# Fitting a nanobody to acetone carboxylase

The surface this nanobody covers is a mix of aromatic side chains, positive charges and exposed backbone, spread over a helix, strands and loops. It belongs to an Actinomycetota acetone carboxylase, and the sequence may be just one domain of that protein. The binder meets it mainly through CDR3, its third binding loop.

Target: MSSSNELEAKCSRAGCGTSATQLLIWANPRIHVNGRTKTWLACDEHLEFLRNYLQDRSFLLEVRQNK

Starting nanobody: QVQLVESGGGLVQAGDSLRLSCAASGRTFSNAVIGWFRQALGKEREFVAVINLSSGTTYYTDSVKGRFTISRDNAKNTVYLQMNSLKPEDTAVYYCARTDINPLDDLYNPELYDYWGQGTQVTVSS

Predicted starting complex, target first:
């Protein structure tokens, strides 16, 4: 199962294997109850794509830099 | 423009097999995530299976694990769902869907899929 530890370091765009530089904190309020949130990872190339994806659905909560 | 067309549904008896096809057109097929969802009458659309076309990684909902297999033919831009040992509770309209993100931490969420086919009916009688 847990080879997924590197998923937190890789961009969440399908097919992208680039290291992420930013975190996108999000939630779907219909599903993620009790203040639960999810985190996607974005490389510089795909940050705008992933951010807009979440914003268009009103899921985006916060963007942070991945230091 | 991305379009998805499902086919291969029908009426079968319990224990039978069916193979569904999802033919895709539009943007690069090998950089997408393709999922199968199903919706039984009066119920919400539920996740069945997913394949990440770039890595080949697959995931299945528990109730179909070991019976259903998702696969792909990149030359035909087609994803397949092989459904074995069908049960009456598998009766539903089956939809294929596409996303350009990796939905593995929320893969059951249909709101993360951008493109949907029209659906194909699968009916399994006892």
């Amino acid at each position: 199962m847990s080879s997924s530890n590197e998923l937190e370091a890789k961009c969440s765009r399908a097919g992208c294997g680039t290291s992420a530089t930013q975190l996108l904190i999000w939630a779907n309020p219909r599903i993620h109850v009790n203040g639960r949130t999810k985190t996607w990872l974005a490389c510089d190339e795909h940050l705008e794509f992933l951010r807009n994806y979440l914003q268009d659905r009103s899921f985006l909560l916060e963007v942070r830099q991945n230091k | 423009q991305v379009q998805l067309v499902e086919s291969g549904g029908g009426l079968v008896q319990a224990g039978d097999s069916l193979r569904l096809s999802c033919a895709a057109s539009g943007r690069t097929f090998s950089n997408a995530v393709i999922g199968w969802f199903r919706q039984a009458l009066g119920k919400e659309r539920e996740f069945v299976a997913v394949i990440n076309l770039s890595s080949g990684t697959t995931y299945y909902t528990d109730s179909v694990k070991g019976r259903f297999t998702i696969s792909r033919d990149n030359a035909k831009n087609t994803v397949y769902l092989q459904m074995n040992s069908l049960k009456p509770e598998d009766t539903a309209v089956y939809y294929c869907a596409r996303t350009d993100i990796n939905p593995l931490d929320d893969l059951y969420n249909p709101e993360l899929y951008d493109y949907w086919g029209q659906g194909t009916q699968v009916t399994v009688s006892s």

Every structure and outcome here comes from computer prediction, with nothing measured at the bench. Residues are numbered sequentially along each chain, not by an antibody scheme. Changed residues always belong to the binder, and the partners they touch belong to the target. Each design is built from the running best and compared with it.

1. Q: Leu53, in the binder's CDR2, has no steady contact with the target. Does changing leucine 53 to tryptophan strengthen the hold? A: No, predicted binding gets much weaker, and the complex has no dependable arrangement. The contacts don't explain this, though the bulky ring may disturb the binder's own loops.

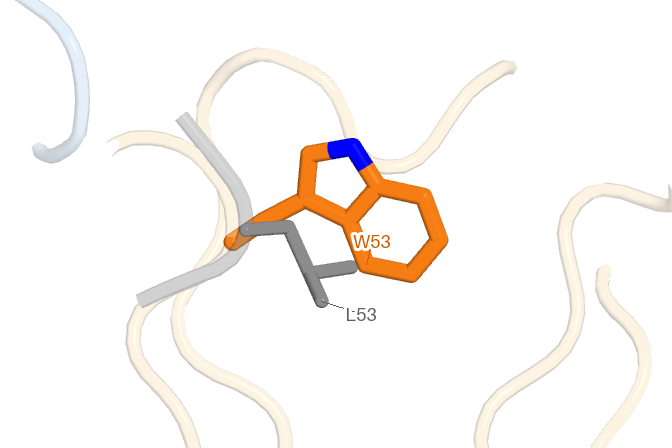
Leucine 53 to tryptophan, with no target residue near enough to draw; close-ups show old side chains in gray, new ones in orange and target residues in blue. These views use one predicted model apiece and draw its polar contacts as dashes; the description keeps to bonds found in a majority of the models.

2. Q: Ser54, also in CDR2, only grazes the target's Gly15. Is serine 54 to leucine worth pursuing? A: No, it is predicted to bind worse, and its placement is uncertain. A larger, greasy side chain may be awkward so near the target's loop.

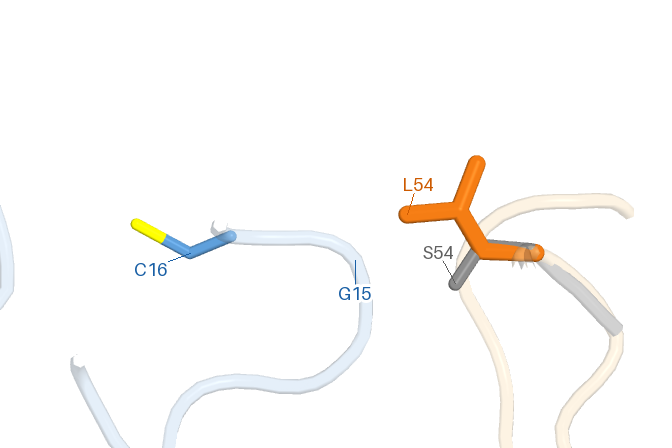
Serine 54 to leucine, laid onto the earlier design's pose, with target Gly15 and Cys16.

3. Q: Leu112 in CDR3 rests against the target's Trp26 and Trp40, and its backbone hydrogen-bonds to Tyr53. Would leucine 112 to proline compromise the hold? A: Yes, the modelled hold weakens, with no reliable binding position. Proline reaches less far toward the aromatic rings, constrains the backbone and has no amide hydrogen to donate, any of which could matter.

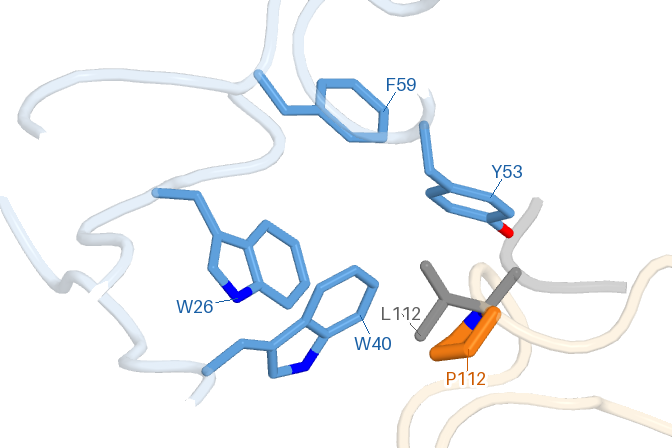
Leucine 112 to proline, with target Trp26, Trp40, Tyr53 and Phe59.

4. Q: Asp106 in CDR3 lies against the target's Trp26 and hydrogen-bonds to His32. Which way, if any, would aspartate 106 to leucine move binding? A: Downward, by prediction, leaving the geometry unresolved. Leucine might seem a good neighbor for tryptophan, but it cannot make the side-chain hydrogen bonds this spot appears to need.

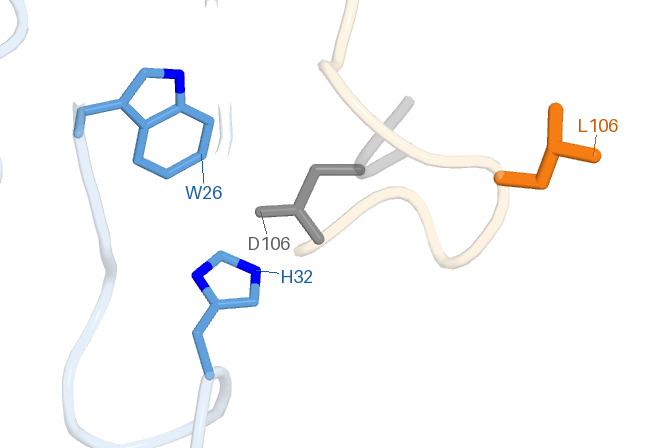
Aspartate 106 to leucine, laid onto the earlier design's pose, with target Trp26 and His32.

5. Q: This design changes aspartate 100 to glutamate, leucine 104 to histidine and glutamate 111 to aspartate, all in CDR3. Asp100 makes backbone hydrogen bonds with the target's Arg13 and Ala14, while Leu104 has no steady partner. Glu111 hydrogen-bonds to Asn28 and Arg57, forms a salt bridge with Arg30 and leans on Phe59. Do the changes reduce the hold? A: Yes, the computed hold is reduced, and no trustworthy complex emerges. Both acid swaps keep the charge and alter the reach, but no single change can be blamed.

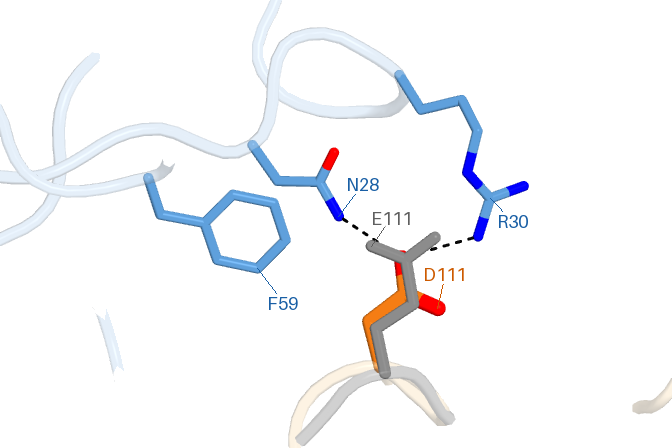
Glutamate 111 to aspartate, with target Asn28, Arg30 and Phe59.

6. Q: Take leucine 104 to arginine, tyrosine 108 to asparagine and aspartate 114 to asparagine. In CDR3, Leu104 has no lasting contact, Tyr108 brushes the target's His32, and Asp114 sits against Tyr53 while pairing with Arg57. Is the set affinity-enhancing, affinity-reducing or neutral? A: Affinity-reducing in the prediction, with the binder's position in doubt. Adding a positive charge and removing a negative one may suit this basic surface poorly, though the effects are not separated.

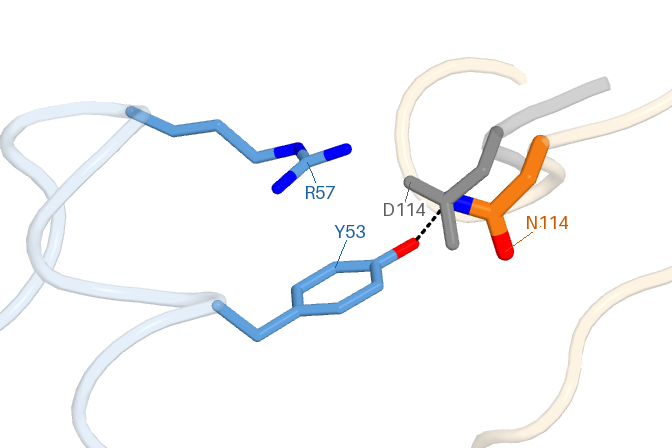
Aspartate 114 to asparagine, with target Tyr53 and Arg57.

7. Q: Asp100 bonds to the target's Arg13 and Ala14, Asp106 meets Trp26 and His32, and Leu112 touches Trp26, Trp40 and Tyr53. Do aspartate 100 to threonine, aspartate 106 to alanine and leucine 112 to methionine strengthen the hold? A: No, predicted binding is far weaker, without a dependable fit. Two acids disappear and a hydrophobic contact is reshaped at once, so the cause may be shared.

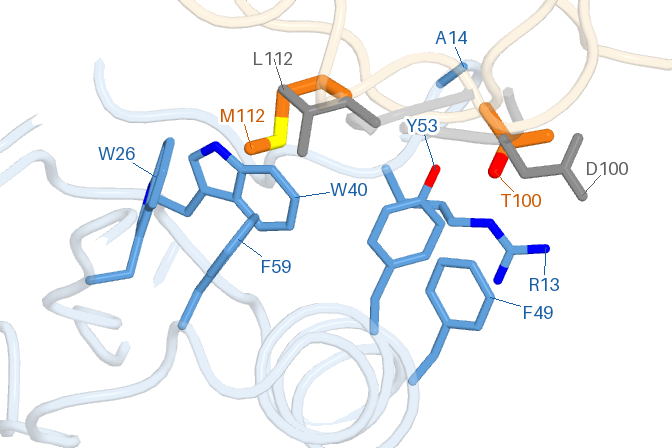
Leucine 112 to methionine and aspartate 100 to threonine, with target Arg13, Ala14, Trp26, Trp40, Phe49, Tyr53 and Phe59.

8. Q: Asn109 in CDR3 rests on the target's Ile31. Is asparagine 109 to aspartate worth pursuing? A: Yes, it is predicted to bind far better and becomes the running best. Asp109 keeps the Ile31 contact and adds a hydrogen bond to Asn28. Elsewhere, the binder's Asp106 gains a salt bridge with Lys38, and its Asn102 and Pro103 settle against Ser12. Some contacts go: binder Ile101 with Phe49, Asp105 with Lys38, and Leu112 with Trp26. Aspartate has nearly the shape of asparagine, so it probably fits the same space while accepting hydrogen bonds more strongly and complementing the positive surface.

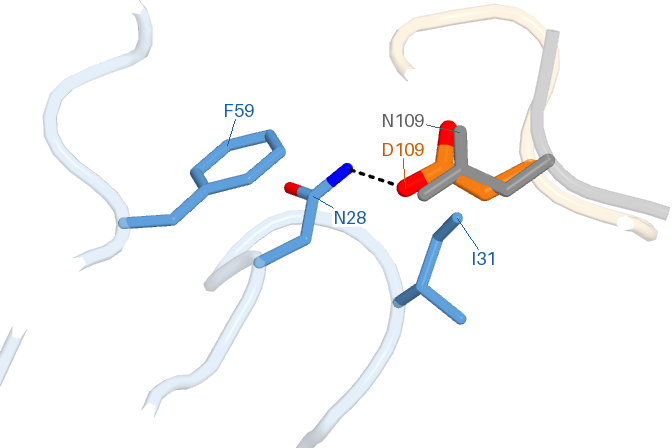
Asparagine 109 to aspartate, with target Asn28, Ile31 and Phe59.

9. Q: The binder's Asn31, in CDR1, skims the target's Ala14 and Gly15. Asp109 engages Asn28 and Ile31, and Glu111 meets Asn28, Arg30, Arg57 and Phe59. Would asparagine 31 to tyrosine, aspartate 109 to glycine and glutamate 111 to glutamine compromise the hold? A: Yes, severely in the prediction, which finds no convincing arrangement. Losing the newly gained aspartate is a plausible cause, but the other changes may contribute.

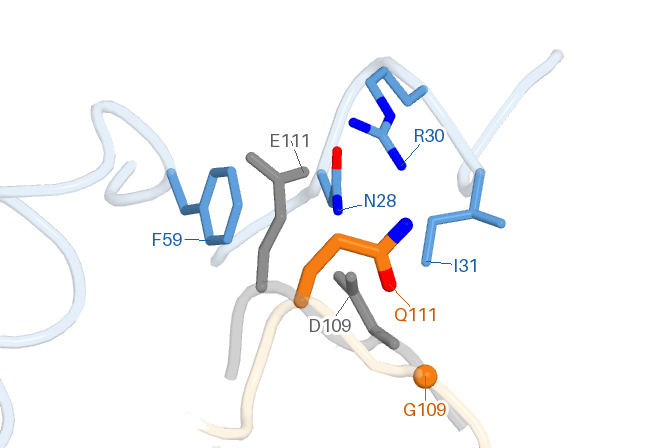
Glutamate 111 to glutamine and aspartate 109 to glycine, with target Asn28, Arg30, Ile31 and Phe59.

10. Q: In the running best, Ile101 in CDR3 presses on the target's Trp40 and Tyr53. Asp106 touches Trp26, pairs with Lys38 and hydrogen-bonds to Trp40, while Tyr108 lies on Ile31 and bonds to His32. Which way would isoleucine 101 to threonine, aspartate 106 to isoleucine and tyrosine 108 to glutamine move binding? A: Sharply downward, as modelled, with no clear placement. A polar group at an aromatic contact and a greasy one at a salt bridge both look mismatched, though neither is tested alone here.

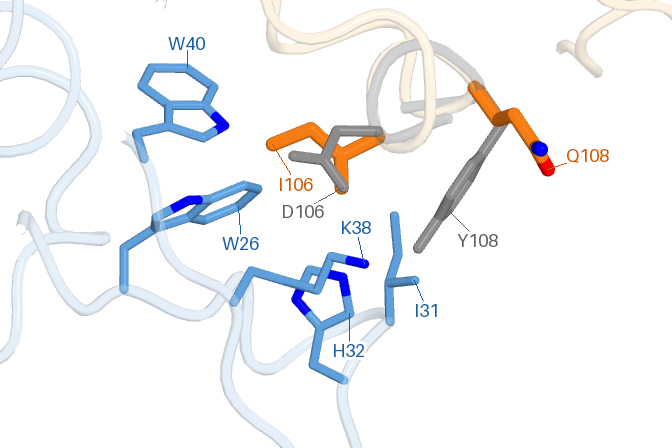
Aspartate 106 to isoleucine and tyrosine 108 to glutamine, laid onto the earlier design's pose, with target Trp26, Ile31, His32, Lys38 and Trp40.

11. Q: Ile101 touches the target's Trp40 and Tyr53, and Asp106 meets Trp26, Lys38 and Trp40. Between them in CDR3, Asn102 rests on Ser12 and bonds to it backbone to backbone. Do isoleucine 101 to methionine, asparagine 102 to serine and aspartate 106 to glycine reduce the hold? A: Yes, the predicted hold is greatly reduced, and the complex is poorly defined. Glycine removes the side chain that pairs with Lys38, making it a suspect rather than a proven cause.

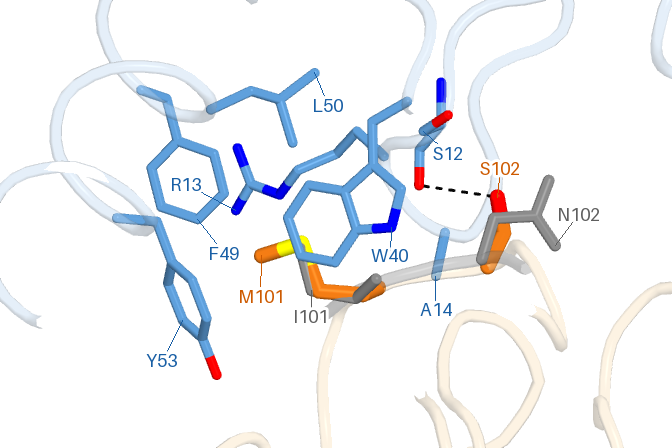
Isoleucine 101 to methionine and asparagine 102 to serine, with target Ser12, Arg13, Ala14, Trp40, Phe49, Leu50 and Tyr53.

12. Q: The binder's Asn31 grazes the target's Ala14 and Gly15, Asn102 holds Ser12, and Tyr108 contacts Ile31 and His32. How would you classify asparagine 31 to histidine, asparagine 102 to serine and tyrosine 108 to threonine together? A: As affinity-enhancing by prediction, so this is the new running best. His31 remains peripheral, and Thr108 has no steady partner. Ser102 keeps the backbone pairing, adds a hydrogen bond to the backbone of Ser12 and nestles against Ala14. The binder's Asp100 also gains contact with Phe49, and its Asp105 a salt bridge with Lys38. Serine's extra bond is an appealing explanation, but this design alone cannot assign credit.

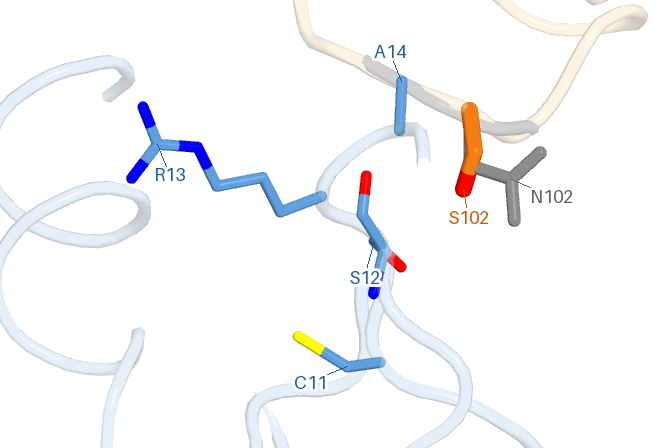
Asparagine 102 to serine, with target Cys11, Ser12, Arg13 and Ala14.

13. Q: Asp106 still lies on the target's Trp26 and bonds with Lys38 and Trp40. Does aspartate 106 to glutamate strengthen the hold? A: No, computed binding gets much weaker. Glu106 keeps the salt bridge and hydrogen bond, but leans on Lys38 instead of Trp26, and the binder's Asp105 loses its own bridge to Lys38. One extra carbon seems to upset the arrangement, so charge alone is probably not enough.

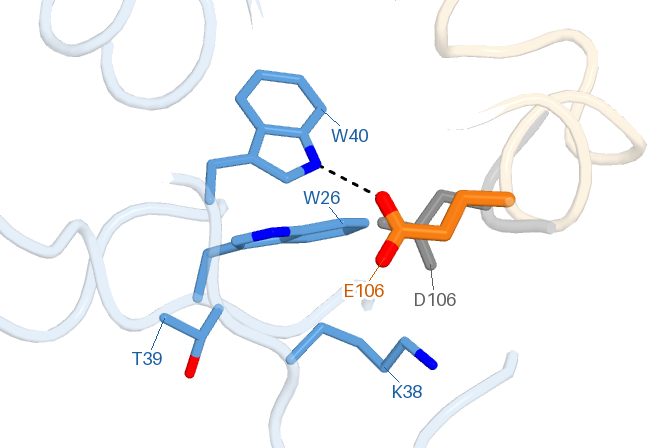
Aspartate 106 to glutamate, with target Trp26, Lys38, Thr39 and Trp40.

14. Q: Ser102 bonds twice to the backbone of the target's Ser12 and touches Ala14. Is returning serine 102 to asparagine worth pursuing? A: No, it is predicted to bind worse. Asn102 rests on Ser12 and keeps the backbone pairing, but loses the second bond and the Ala14 contact. This isolates serine as helpful in this setting, probably because its short hydroxyl fits close to the target's loop.

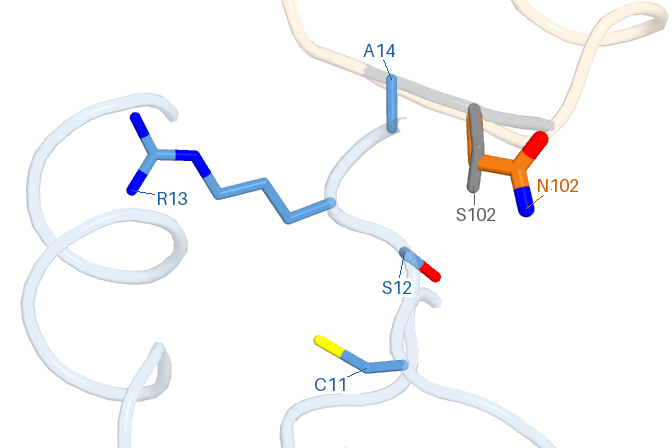
Serine 102 to asparagine, with target Cys11, Ser12, Arg13 and Ala14.

15. Q: Glu111 bonds to the target's Asn28, pairs with Arg30, lies on Phe59 and makes a backbone hydrogen bond to Arg57. Would glutamate 111 to lysine compromise the hold? A: Unlikely; the predicted hold stays about the same, and the running best stands. Lys111 loses the Asn28 and Arg30 interactions but keeps those with Arg57 and Phe59. The backbone and the side chain's carbon stem may matter more than its charge.

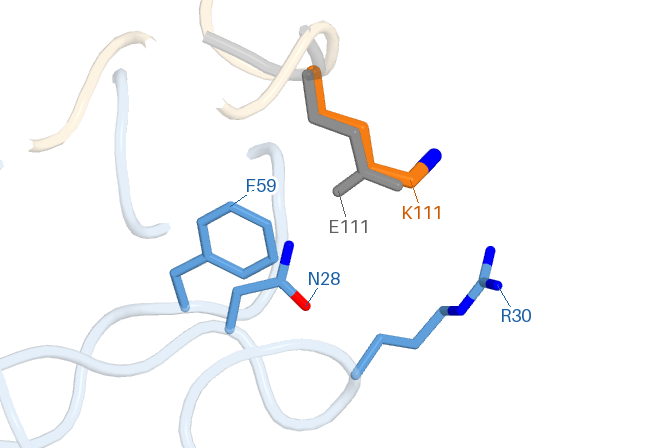
Glutamate 111 to lysine, with target Asn28, Arg30 and Phe59.

16. Q: With Ser102 bonded to the target's Ser12 and tucked against Ala14, which way would serine 102 to proline move binding? A: Steeply downward in the prediction, with no reliable binding position. Proline lacks both the hydroxyl and the backbone amide hydrogen, so it could forfeit both bonds to Ser12.

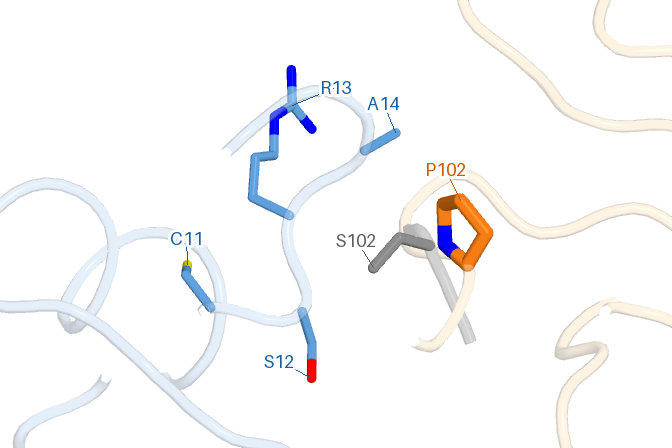
Serine 102 to proline, with target Cys11, Ser12, Arg13 and Ala14.

17. Q: Starting from those same Ser12 and Ala14 contacts, does serine 102 to aspartate reduce the hold? A: Yes, the modelled hold is reduced. Asp102 keeps the backbone pairing and rests on Ser12, and the binder's Asp100 gains a salt bridge with Arg13. As with asparagine, though, the second bond and the Ala14 contact vanish. The site seems to prefer a small hydrogen-bond donor to added negative charge.

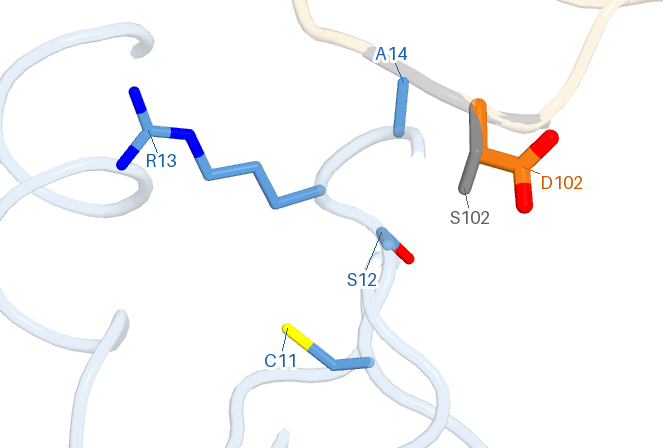
Serine 102 to aspartate, with target Cys11, Ser12, Arg13 and Ala14.

The best overall is design 12, which carries asparagine 31 to histidine, asparagine 102 to serine, tyrosine 108 to threonine and asparagine 109 to aspartate. It is predicted to bind far better than the start, and its interface is modelled with confidence.

Final nanobody: QVQLVESGGGLVQAGDSLRLSCAASGRTFSHAVIGWFRQALGKEREFVAVINLSSGTTYYTDSVKGRFTISRDNAKNTVYLQMNSLKPEDTAVYYCARTDISPLDDLTDPELYDYWGQGTQVTVSS

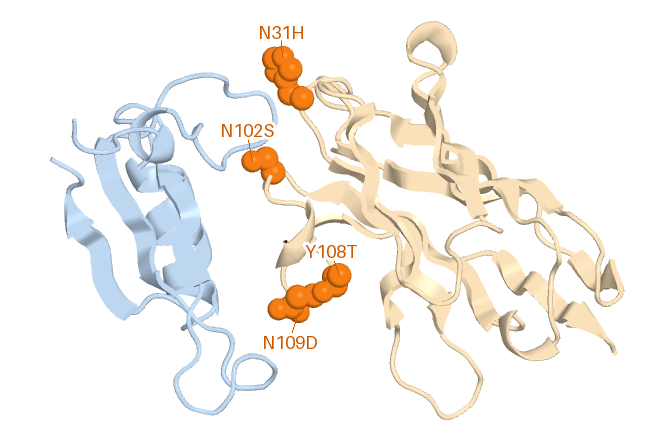
The whole final complex, with the target pale blue, the binder pale orange and side chains that differ from the start as orange spheres.

So what does this target want? The predictions favor a CDR3 with short acids in particular places: aspartate at 109, facing the target's Asn28 and Ile31, and at 106, beside Trp26, Lys38 and Trp40. They also favor serine at 102, against the target's Ser12 loop. Single changes support each of these choices, whereas the contributions of binder His31 and Thr108 remain unknown.

The modelled interface also rests on the binder's hydrophobic Ile101 and Leu112, which between them cover the target's Trp40, Tyr53 and Phe59. Binder Asp100 pairs with the backbone of Ala14, Asp105 with Lys38 and Asp114 with Arg57. These are sensible to keep, though only Leu112 is changed on its own. Position 111 tolerates a charge reversal, so not every salt bridge appears essential.

The predictions argue against proline at binder positions 102 and 112, asparagine or aspartate at 102, and a longer or greasy side chain at 106. They also disfavor added bulk at 53 and 54 in CDR2, even though that loop scarcely meets the target.